The starting design was a 125-residue nanobody modelled against a cupin type-2 domain-containing protein from Actinomycetes.

Target sequence: MSAPSLGQHVMVGKLPTTFEVLADQVADAYSVVRQIIPPAVLMLPHTHENEDQVAIVLRGHLGVLVGAREWTVGPGEIAVRPRGLVHSVWNATSEDVEILEITSPGGFEHYFVSMGDLTARDALAQAPQLAAEWRISQSPEIAARLAEQFGVAL

Starting nanobody: QVQLVESGGGSVQAGGSLRLSCAASGSTFRIFIVGWFRQAPGKEREGVAALRTRIGKTYYADSVKGRFTVSLDNAKNTVYLQMNSLKPEDTALYYCAAPVYLSDKYLDPSRYNYWGQGTQVTVSA

Folding the sequences together gives this model.
């Protein structure tokens, strides 16, 4: 496993992901990736113990869950996903959604690199162990509900 | 992954000094902080000191402030714990550790994932 590089591209599951800001550029304060979310894709609902995340939508319309709130976020708009609250994003439209994903504190780019490695090696069965290492808990019951409700899938 | 190896433990009389080393190898780019921990027989593992490796910020348990100093040699990927004015109550197995992620609970052992095997420090009266 190698260090993430600025501008590096990986596949995180179904999501093309590009590293835009690395922690070492900003004294470990945050990191930024750019992701494309293809039509019908749902991110597994999950809760971070240690990270806050902010999505800025560059194009398309993103479905968002934070805690009990569900809504749609369009271009130029922001979804704040604080730690301790379950969150998910999905694309229920027929067009790609493109976002900037800001994660604080810095270092979460290593999670994305590790997921990229699992994806490239066809080893996504190991993703739950990676999530547990990062203290990210998963909510598969919420995934089933969102999939049914919006016609999306993991 | 990250591998950590402690060295420098030993026996010393109260008032003496020891310097522990924590050599890191493997995916060392993942190390944002190194923590030093200790465990005396029959006690819980406790945080002693920590160093933010990129910015140099240090943290100490109240029981060791002024006596212990943590430092980094980037060229050797090695963190040191200088222990001065040692007391019998400093006797413990000392570990260095690194987390998967950066958190603000720098001296909490539950926030650390990669651990060395430990090095024994014994301080006699």
């Amino acid at each position: 496993m190698s260090a993430p590089s600025l501008g590096q591209h990986v596949m995180v599951g179904k999501l093309p992901t590009t590293f835009e800001v690395l922690a070492d550029q900003v004294a470990d304060a945050y990191s930024v990736v750019r992701q494309i979310i293809p039509p019908a894709v749902l991110m597994l609902p999950h809760t971070h113990e240690n990270e806050d995340q902010v999505a800025i939508v560059l194009r398309g319309h993103l479905g968002v869950l934070v805690g009990a709130r569900e809504w749609t976020v369009g271009p130029g708009e922001i979804a704040v996903r604080p730690r301790g609250l379950v969150h998910s994003v999905w694309n229920a439209t027929s067009e790609d959604v493109e976002i900037l994903e800001i994660t604080s504190p810095g270092g979460f780019e290593h999670y994305f690199v590790s997921m990229g490695d699992l994806t490239a090696r066809d080893a996504l069965a190991q993703a739950p162990q990676l999530a547990a290492e990062w203290r990210i808990s998963q909510s598969p019951e919420i995934a089933a509900r969102l999939a049914e409700q919006f016609g999306v899938a993991l | 992954q990250v591998q950590l190896v402690e060295s420098g433990g030993g026996s010393v009389q109260a008032g003496g000094s020891l310097r522990l080393s924590c050599a890191a190898s493997g995916s060392t780019f993942r190390i944002f902080i190194v923590g030093w921990f200790r465990q005396a027989p029959g006690k819980e593992r406790e945080g002693v000191a920590a160093l933010r490796t990129r910015i140099g910020k240090t943290y100490y348990a109240d029981s060791v402030k002024g006596r212990f100093t943590v430092s980094l040699d980037n060229a050797k990927n090695t963190v040191y714990l200088q222990m001065n004015s040692l007391k019998p109550e400093d006797t413990a197995l000392y570990y260095c550790a690194a987390p998967v992620y950066l958190s603000d609970k720098y001296l909490d052992p539950s926030r650390y994932n990669y651990w060395g095997q430990g090095t024994q420090v014994t301080v006699s009266a």

All structures and outcomes here were predicted computationally, and no binding was measured. Numbering runs sequentially along each chain and follows no antibody scheme.

The nanobody sat on the target with all three binding loops engaged. In CDR1, F29 lay against target S2, A3, P4 and H110, R30 against target M1 and H110, and F32 against target D28, G107 and H110. In CDR2, R52 and R54 both formed salt bridges to target D28. In CDR3, V100 met target E133 and W134, Y101 met target N50, W134 and R135, and L102 rested on target P105. Further along that loop, S110 and R111 lay beside target R135, with R111 also pairing with target E49.

## Variant 1: F29I+R52S+I55G

The combination F29I+R52S+I55G gave a predicted loss against the starting design. Binder F29 had covered the target's N-terminal segment and H110, R52 had paired with target D28, and I55 had only grazed target A27. The variant could not be placed reliably, so its new contacts were unknown. Removing a ring or a charge may have hurt, but the replacements could not be judged separately.

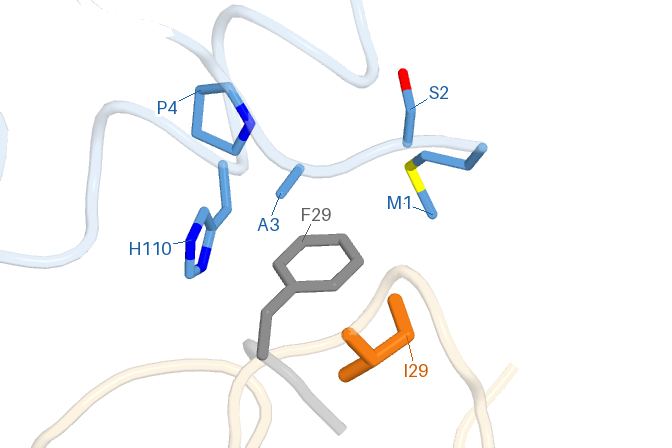
F29I overlaid on the earlier pose near target S2, A3, P4 and H110, with the old side chain gray, the new one orange and target residues blue. The close-ups each come from a single predicted structure, whose polar contacts are dashed; some don't hold up in repeat predictions, and the text doesn't count them.

## Variant 2: S103G

With S103G alone, the nanobody was expected to be a weaker binder than the starting design. This CDR3 serine had made only marginal contact with target N50, yet the glycine variant had no dependable docked position. Glycine may have loosened the loop in this sequence, though the contacts did not explain the result.

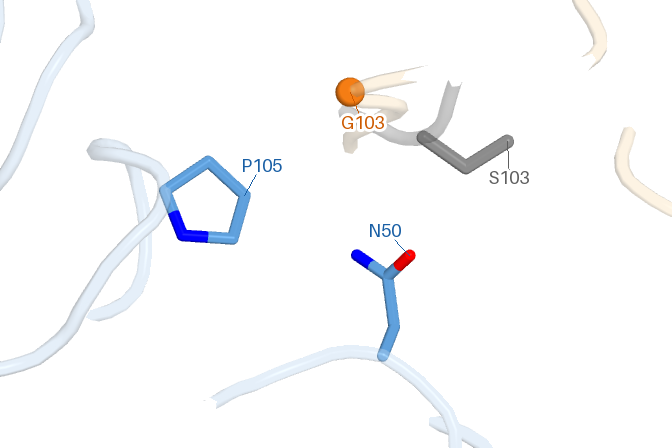
S103G overlaid on the earlier pose, beside target N50 and P105.

## Variant 3: R111H

R111H produced a large predicted gain and became the current lead. The CDR3 arginine had formed a salt bridge to target E49, but it also pressed its positive charge against target R135. Histidine gave up the bridge while staying in contact with R135, and neighbouring binder S110 gained a hydrogen bond to the same residue. Since histidine is mostly uncharged at neutral pH, relief of repulsion probably outweighed the lost ion pair.

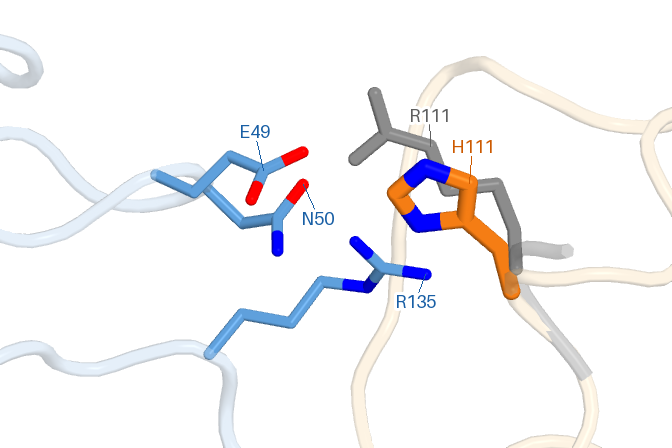
R111H with target E49, N50 and R135.

## Variant 4: S27Y+F29N+Y101R

Adding S27Y+F29N+Y101R to the current lead brought a large predicted loss. Binder S27 had scarcely reached target M1, whereas F29 had lain across the N-terminal patch and Y101 against target N50, W134 and R135. No trustworthy complex emerged. Trading both rings for polar side chains plausibly cost packing, and the new arginine may have repelled target R135.

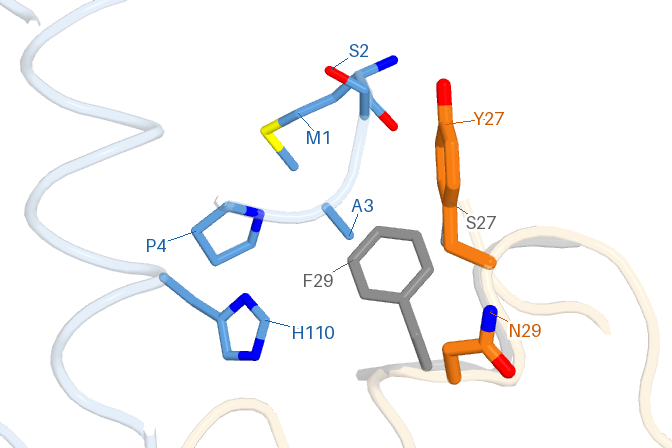
F29N and S27Y overlaid on the earlier pose, with target M1 to P4 and H110.

## Variant 5: F29W

The F29W variant was expected to be a stronger binder, and the replacement was carried forward with R111H. Tryptophan contacted the same target residues as phenylalanine had: S2, A3, P4 and H110. With the partners unchanged, the likely explanation was that the larger ring covered this patch more fully, as proline and histidine both offer good surfaces for aromatic packing.

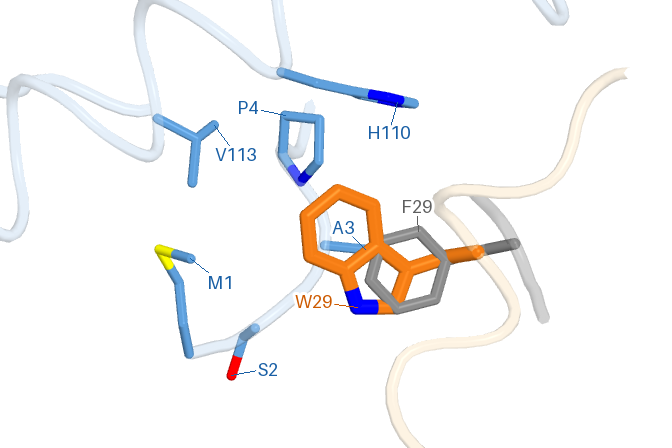
F29W with target M1 to P4, H110 and V113.

## Variant 6: R30L+L102A+Y114F

A large predicted loss followed R30L+L102A+Y114F. In the current lead, binder R30 only brushed target M1, H110 and S114, L102 rested on target P105, and Y114 had no consistent partner. The variant's placement was uncertain. Shortening L102 was a natural suspect because it would remove nonpolar contact with the proline, but that replacement was never tested alone.

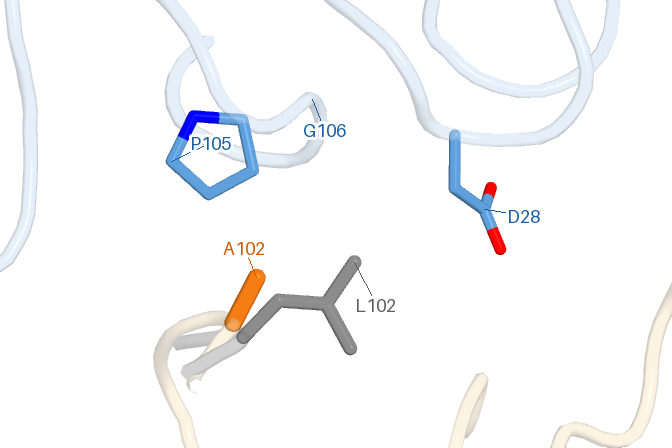
L102A overlaid on the earlier pose, near target D28, P105 and G106.

## Variant 7: F32A

F32A on its own was expected to make a much weaker binder. The CDR1 phenylalanine had spanned target D28, G107 and H110, and with alanine there the prediction settled on no reliable arrangement. A methyl group cannot fill the space of a ring, which suggested that this particular lead depended on that packing.

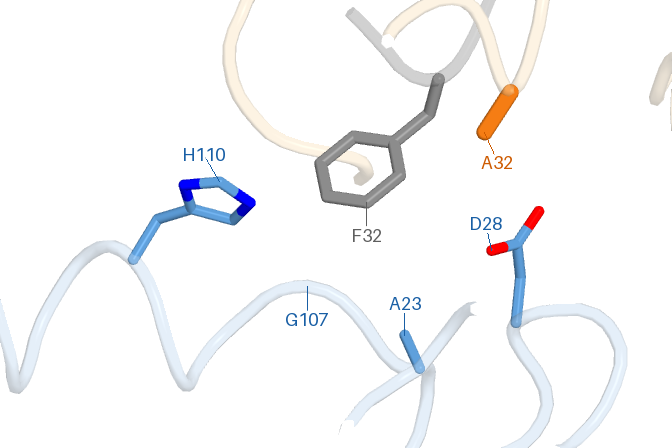
F32A with target A23, D28, G107 and H110.

## Variant 8: S103G

S103G, now made in the lead carrying W29 and H111, gave a large predicted loss. The binder's serine again lay just within reach of target N50, and the glycine variant again could not be docked with confidence. So slight a contact did not account for the effect, leaving loop shape in this background as a possible cause.

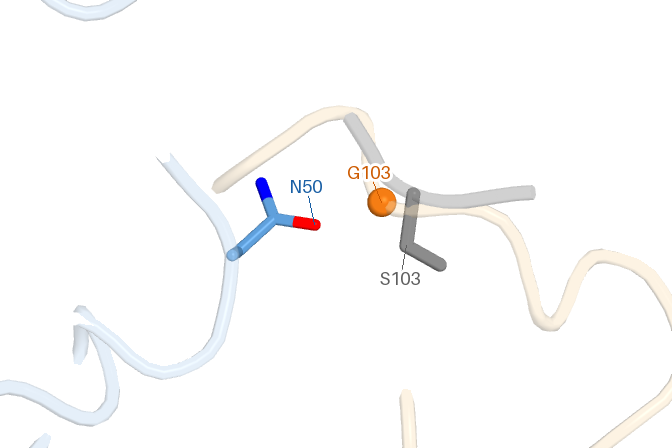
S103G beside target N50.

## Variant 9: F32S

The outcome for F32S was a large predicted loss. Serine put a small polar group where the binder's ring had met target D28, G107 and H110, and no new contacts could be assigned with confidence. Its hydroxyl apparently offered no substitute for the packing that this lead drew from phenylalanine.

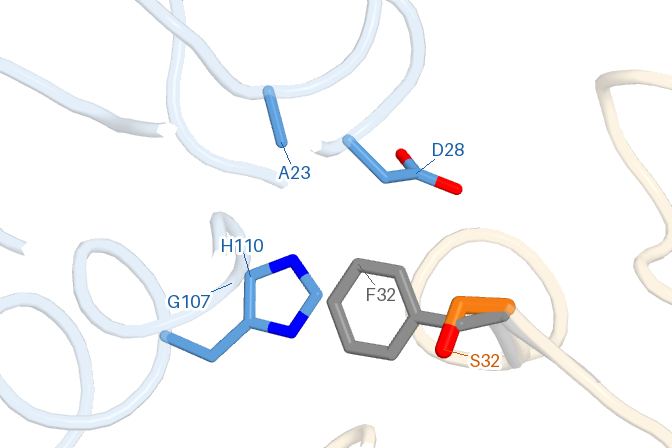
F32S overlaid on the earlier pose, with target A23, D28, G107 and H110.

## Variant 10: R30M+F32L+L102T

With R30M+F32L+L102T, the design was expected to be a far weaker binder. Binder R30 had been peripheral, while F32 and L102 had covered neighbouring target surfaces around G107 and P105. The variant lacked a credible binding position. Leucine lacks a flat aromatic face, and threonine is shorter and more polar than leucine, so either could have disturbed the fit.

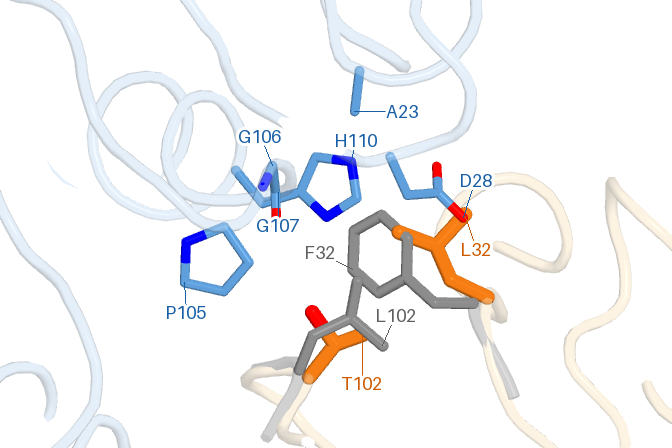
F32L and L102T overlaid on the earlier pose, near target D28, P105, G107 and H110.

## Variant 11: H111D

H111D resulted in a predicted loss, so histidine stayed. Where the binder's histidine had leaned on target R135, aspartate formed a salt bridge with it, and binder K105 gained another with target E49. These contacts looked favourable and did not explain the outcome. One possibility was that the ion pairs failed to repay the cost of stripping water from charged groups and giving up ring packing.

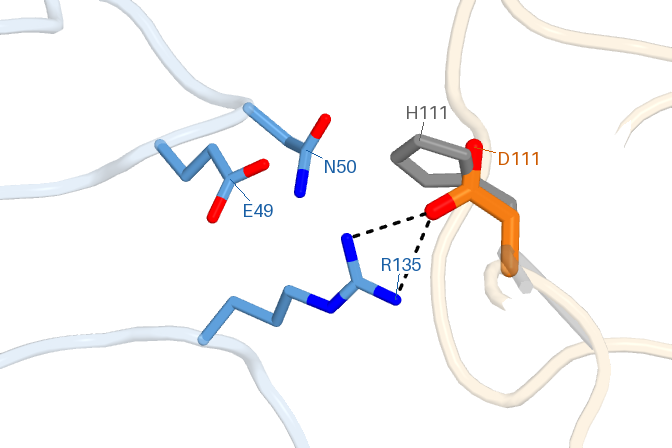
H111D with target E49, N50 and R135.

## Variant 12: Y101D

Y101D was expected to yield a much weaker binder. The CDR3 tyrosine had fitted against target N50, W134 and R135 and hydrogen-bonded to R135. Aspartate might in principle have paired with that arginine, but no convincing complex was obtained. This isolated replacement suggested that the site needed tyrosine's reach and broad surface more than a complementary charge.

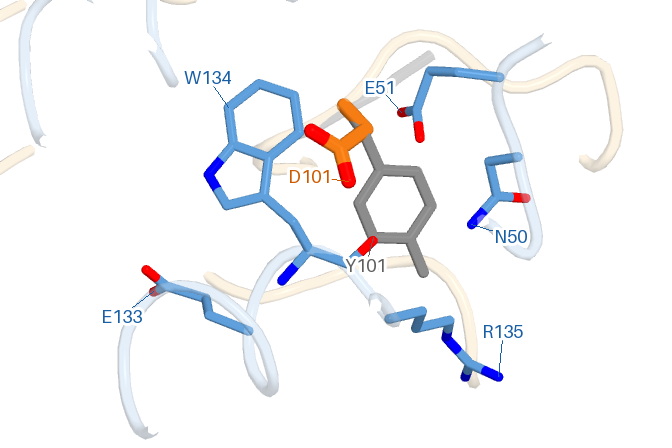
Y101D overlaid on the earlier pose, near target N50, E133, W134 and R135.

## Variant 13: P99R+S103G+S110L

Together, P99R+S103G+S110L gave a predicted gain, and all three CDR3 replacements entered the current lead. Their own contacts changed little. Binder position 99 had no regular partner before or after, G103 skimmed target P105 as well as N50, and L110 kept the backbone hydrogen bond to target R135.

Elsewhere, binder W29 reached target M1, R30 formed a salt bridge to target E133, and binder N113 hydrogen-bonded to the backbone of that glutamate. In exchange, binder R52 lost its bridge to target D28, V100 its packing with target W134, and Y101 its hydrogen bond to target R135. The benefit therefore seemed to come from a broader readjustment. S103G, a predicted loss twice on its own, was at least tolerated with these companions.

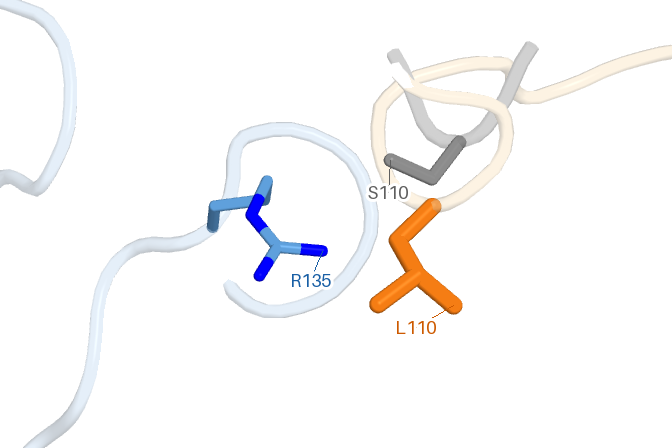
S110L beside target R135.

## Variant 14: F32A+I55L+H111Y

The variant carrying F32A+I55L+H111Y was expected to be a stronger binder and became the current lead. Binder A32 made no lasting contact where the ring had met target D28, G107 and H110. L55 extended the isoleucine's contact with target A27 to include D28. Y111 stayed against target R135 but dropped a hydrogen bond that histidine had by then made to target E49.

Binder R52 regained its bridge to target D28, and W29 added hydrogen bonds to the backbone of target M1 and, through its own backbone, to target H110. The hydrogen bonds from binder L110 and N113 disappeared. F32A alone had been a large predicted loss in an earlier lead, so its companions or the intervening CDR3 replacements probably compensated for the missing ring.

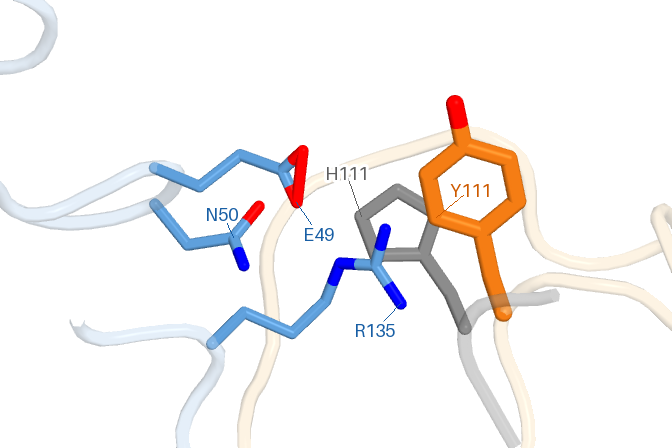
H111Y with target E49, N50 and R135.

## Variant 15: R54N+L102F+Y114F

R54N+L102F+Y114F led to a large predicted loss. In the current lead, binder R54 paired with target D28, L102 lay against target D28 and P105, and Y114 now touched and hydrogen-bonded to target E133. The variant could not be positioned reliably. Asparagine removed a charge, F102 added bulk and F114 lacked the bonding hydroxyl, any of which could have contributed.

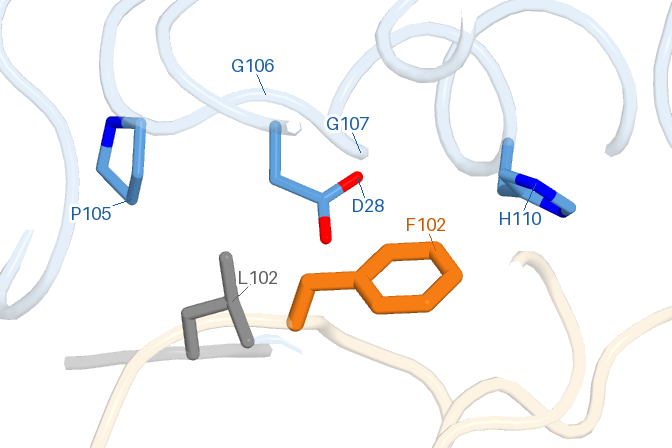
L102F with target D28, P105, G106, G107 and H110.

## Variant 16: L55Q+Y101E+Y111E

After L55Q+Y101E+Y111E, the nanobody was expected to be a far weaker binder. Binder L55 had covered target A27 and D28, and both tyrosines had lain against target R135. The new interface was too uncertain to describe. Although no replacement was isolated, the result agreed with Y101D and H111D, where acids appeared to be poor substitutes for rings.

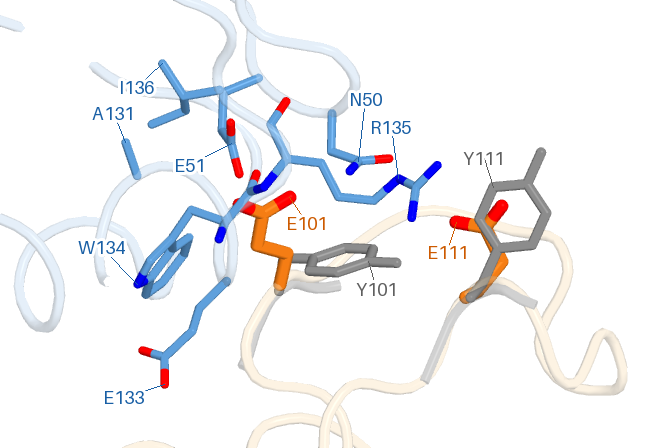
Y101E and Y111E overlaid on the earlier pose, near target N50, E51, E133, W134 and R135.

## The final design and what the target favoured

The best design was variant 14, a large predicted gain over the start. It carried F29W+F32A+I55L+P99R+S103G+S110L+R111Y.

Final nanobody: QVQLVESGGGSVQAGGSLRLSCAASGSTWRIAIVGWFRQAPGKEREGVAALRTRLGKTYYADSVKGRFTVSLDNAKNTVYLQMNSLKPEDTALYYCAARVYLGDKYLDPLYYNYWGQGTQVTVSA

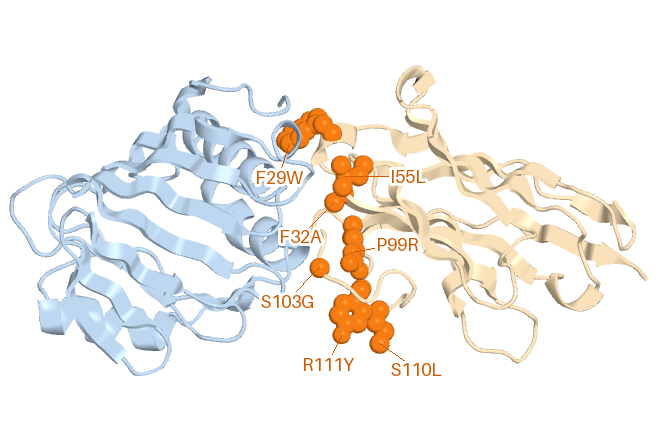
The whole final complex, with the target pale blue, the binder pale orange and side chains that differ from the start as orange spheres.

The predictions favoured aromatic side chains at binder positions 29, 101 and 111. Tryptophan at 29 suited the target's N-terminal segment and H110, and tyrosine at 101 suited target N50, W134 and R135. At 111, they favoured an uncharged ring against target R135, with histidine supported by an isolated replacement and tyrosine only in combination.

Around these, the final model placed binder R52 and R54 against acidic target D28, and binder R30 and the hydroxyl of Y114 against target E133. Leucines at binder 55 and 102 supplied medium-sized nonpolar surfaces for target A27 and P105. These preferences were less certain, since those positions were only changed in groups.

The predictions argued against arginine at binder 111, and against acids at 101 or 111 despite the nearby target arginine. They also disfavoured shrinking binder F32 or introducing G103 alone, accepting each only alongside other replacements. Overall, they favoured keeping rings against target R135 and the N-terminal patch, with positive charges directed at target D28 and E133.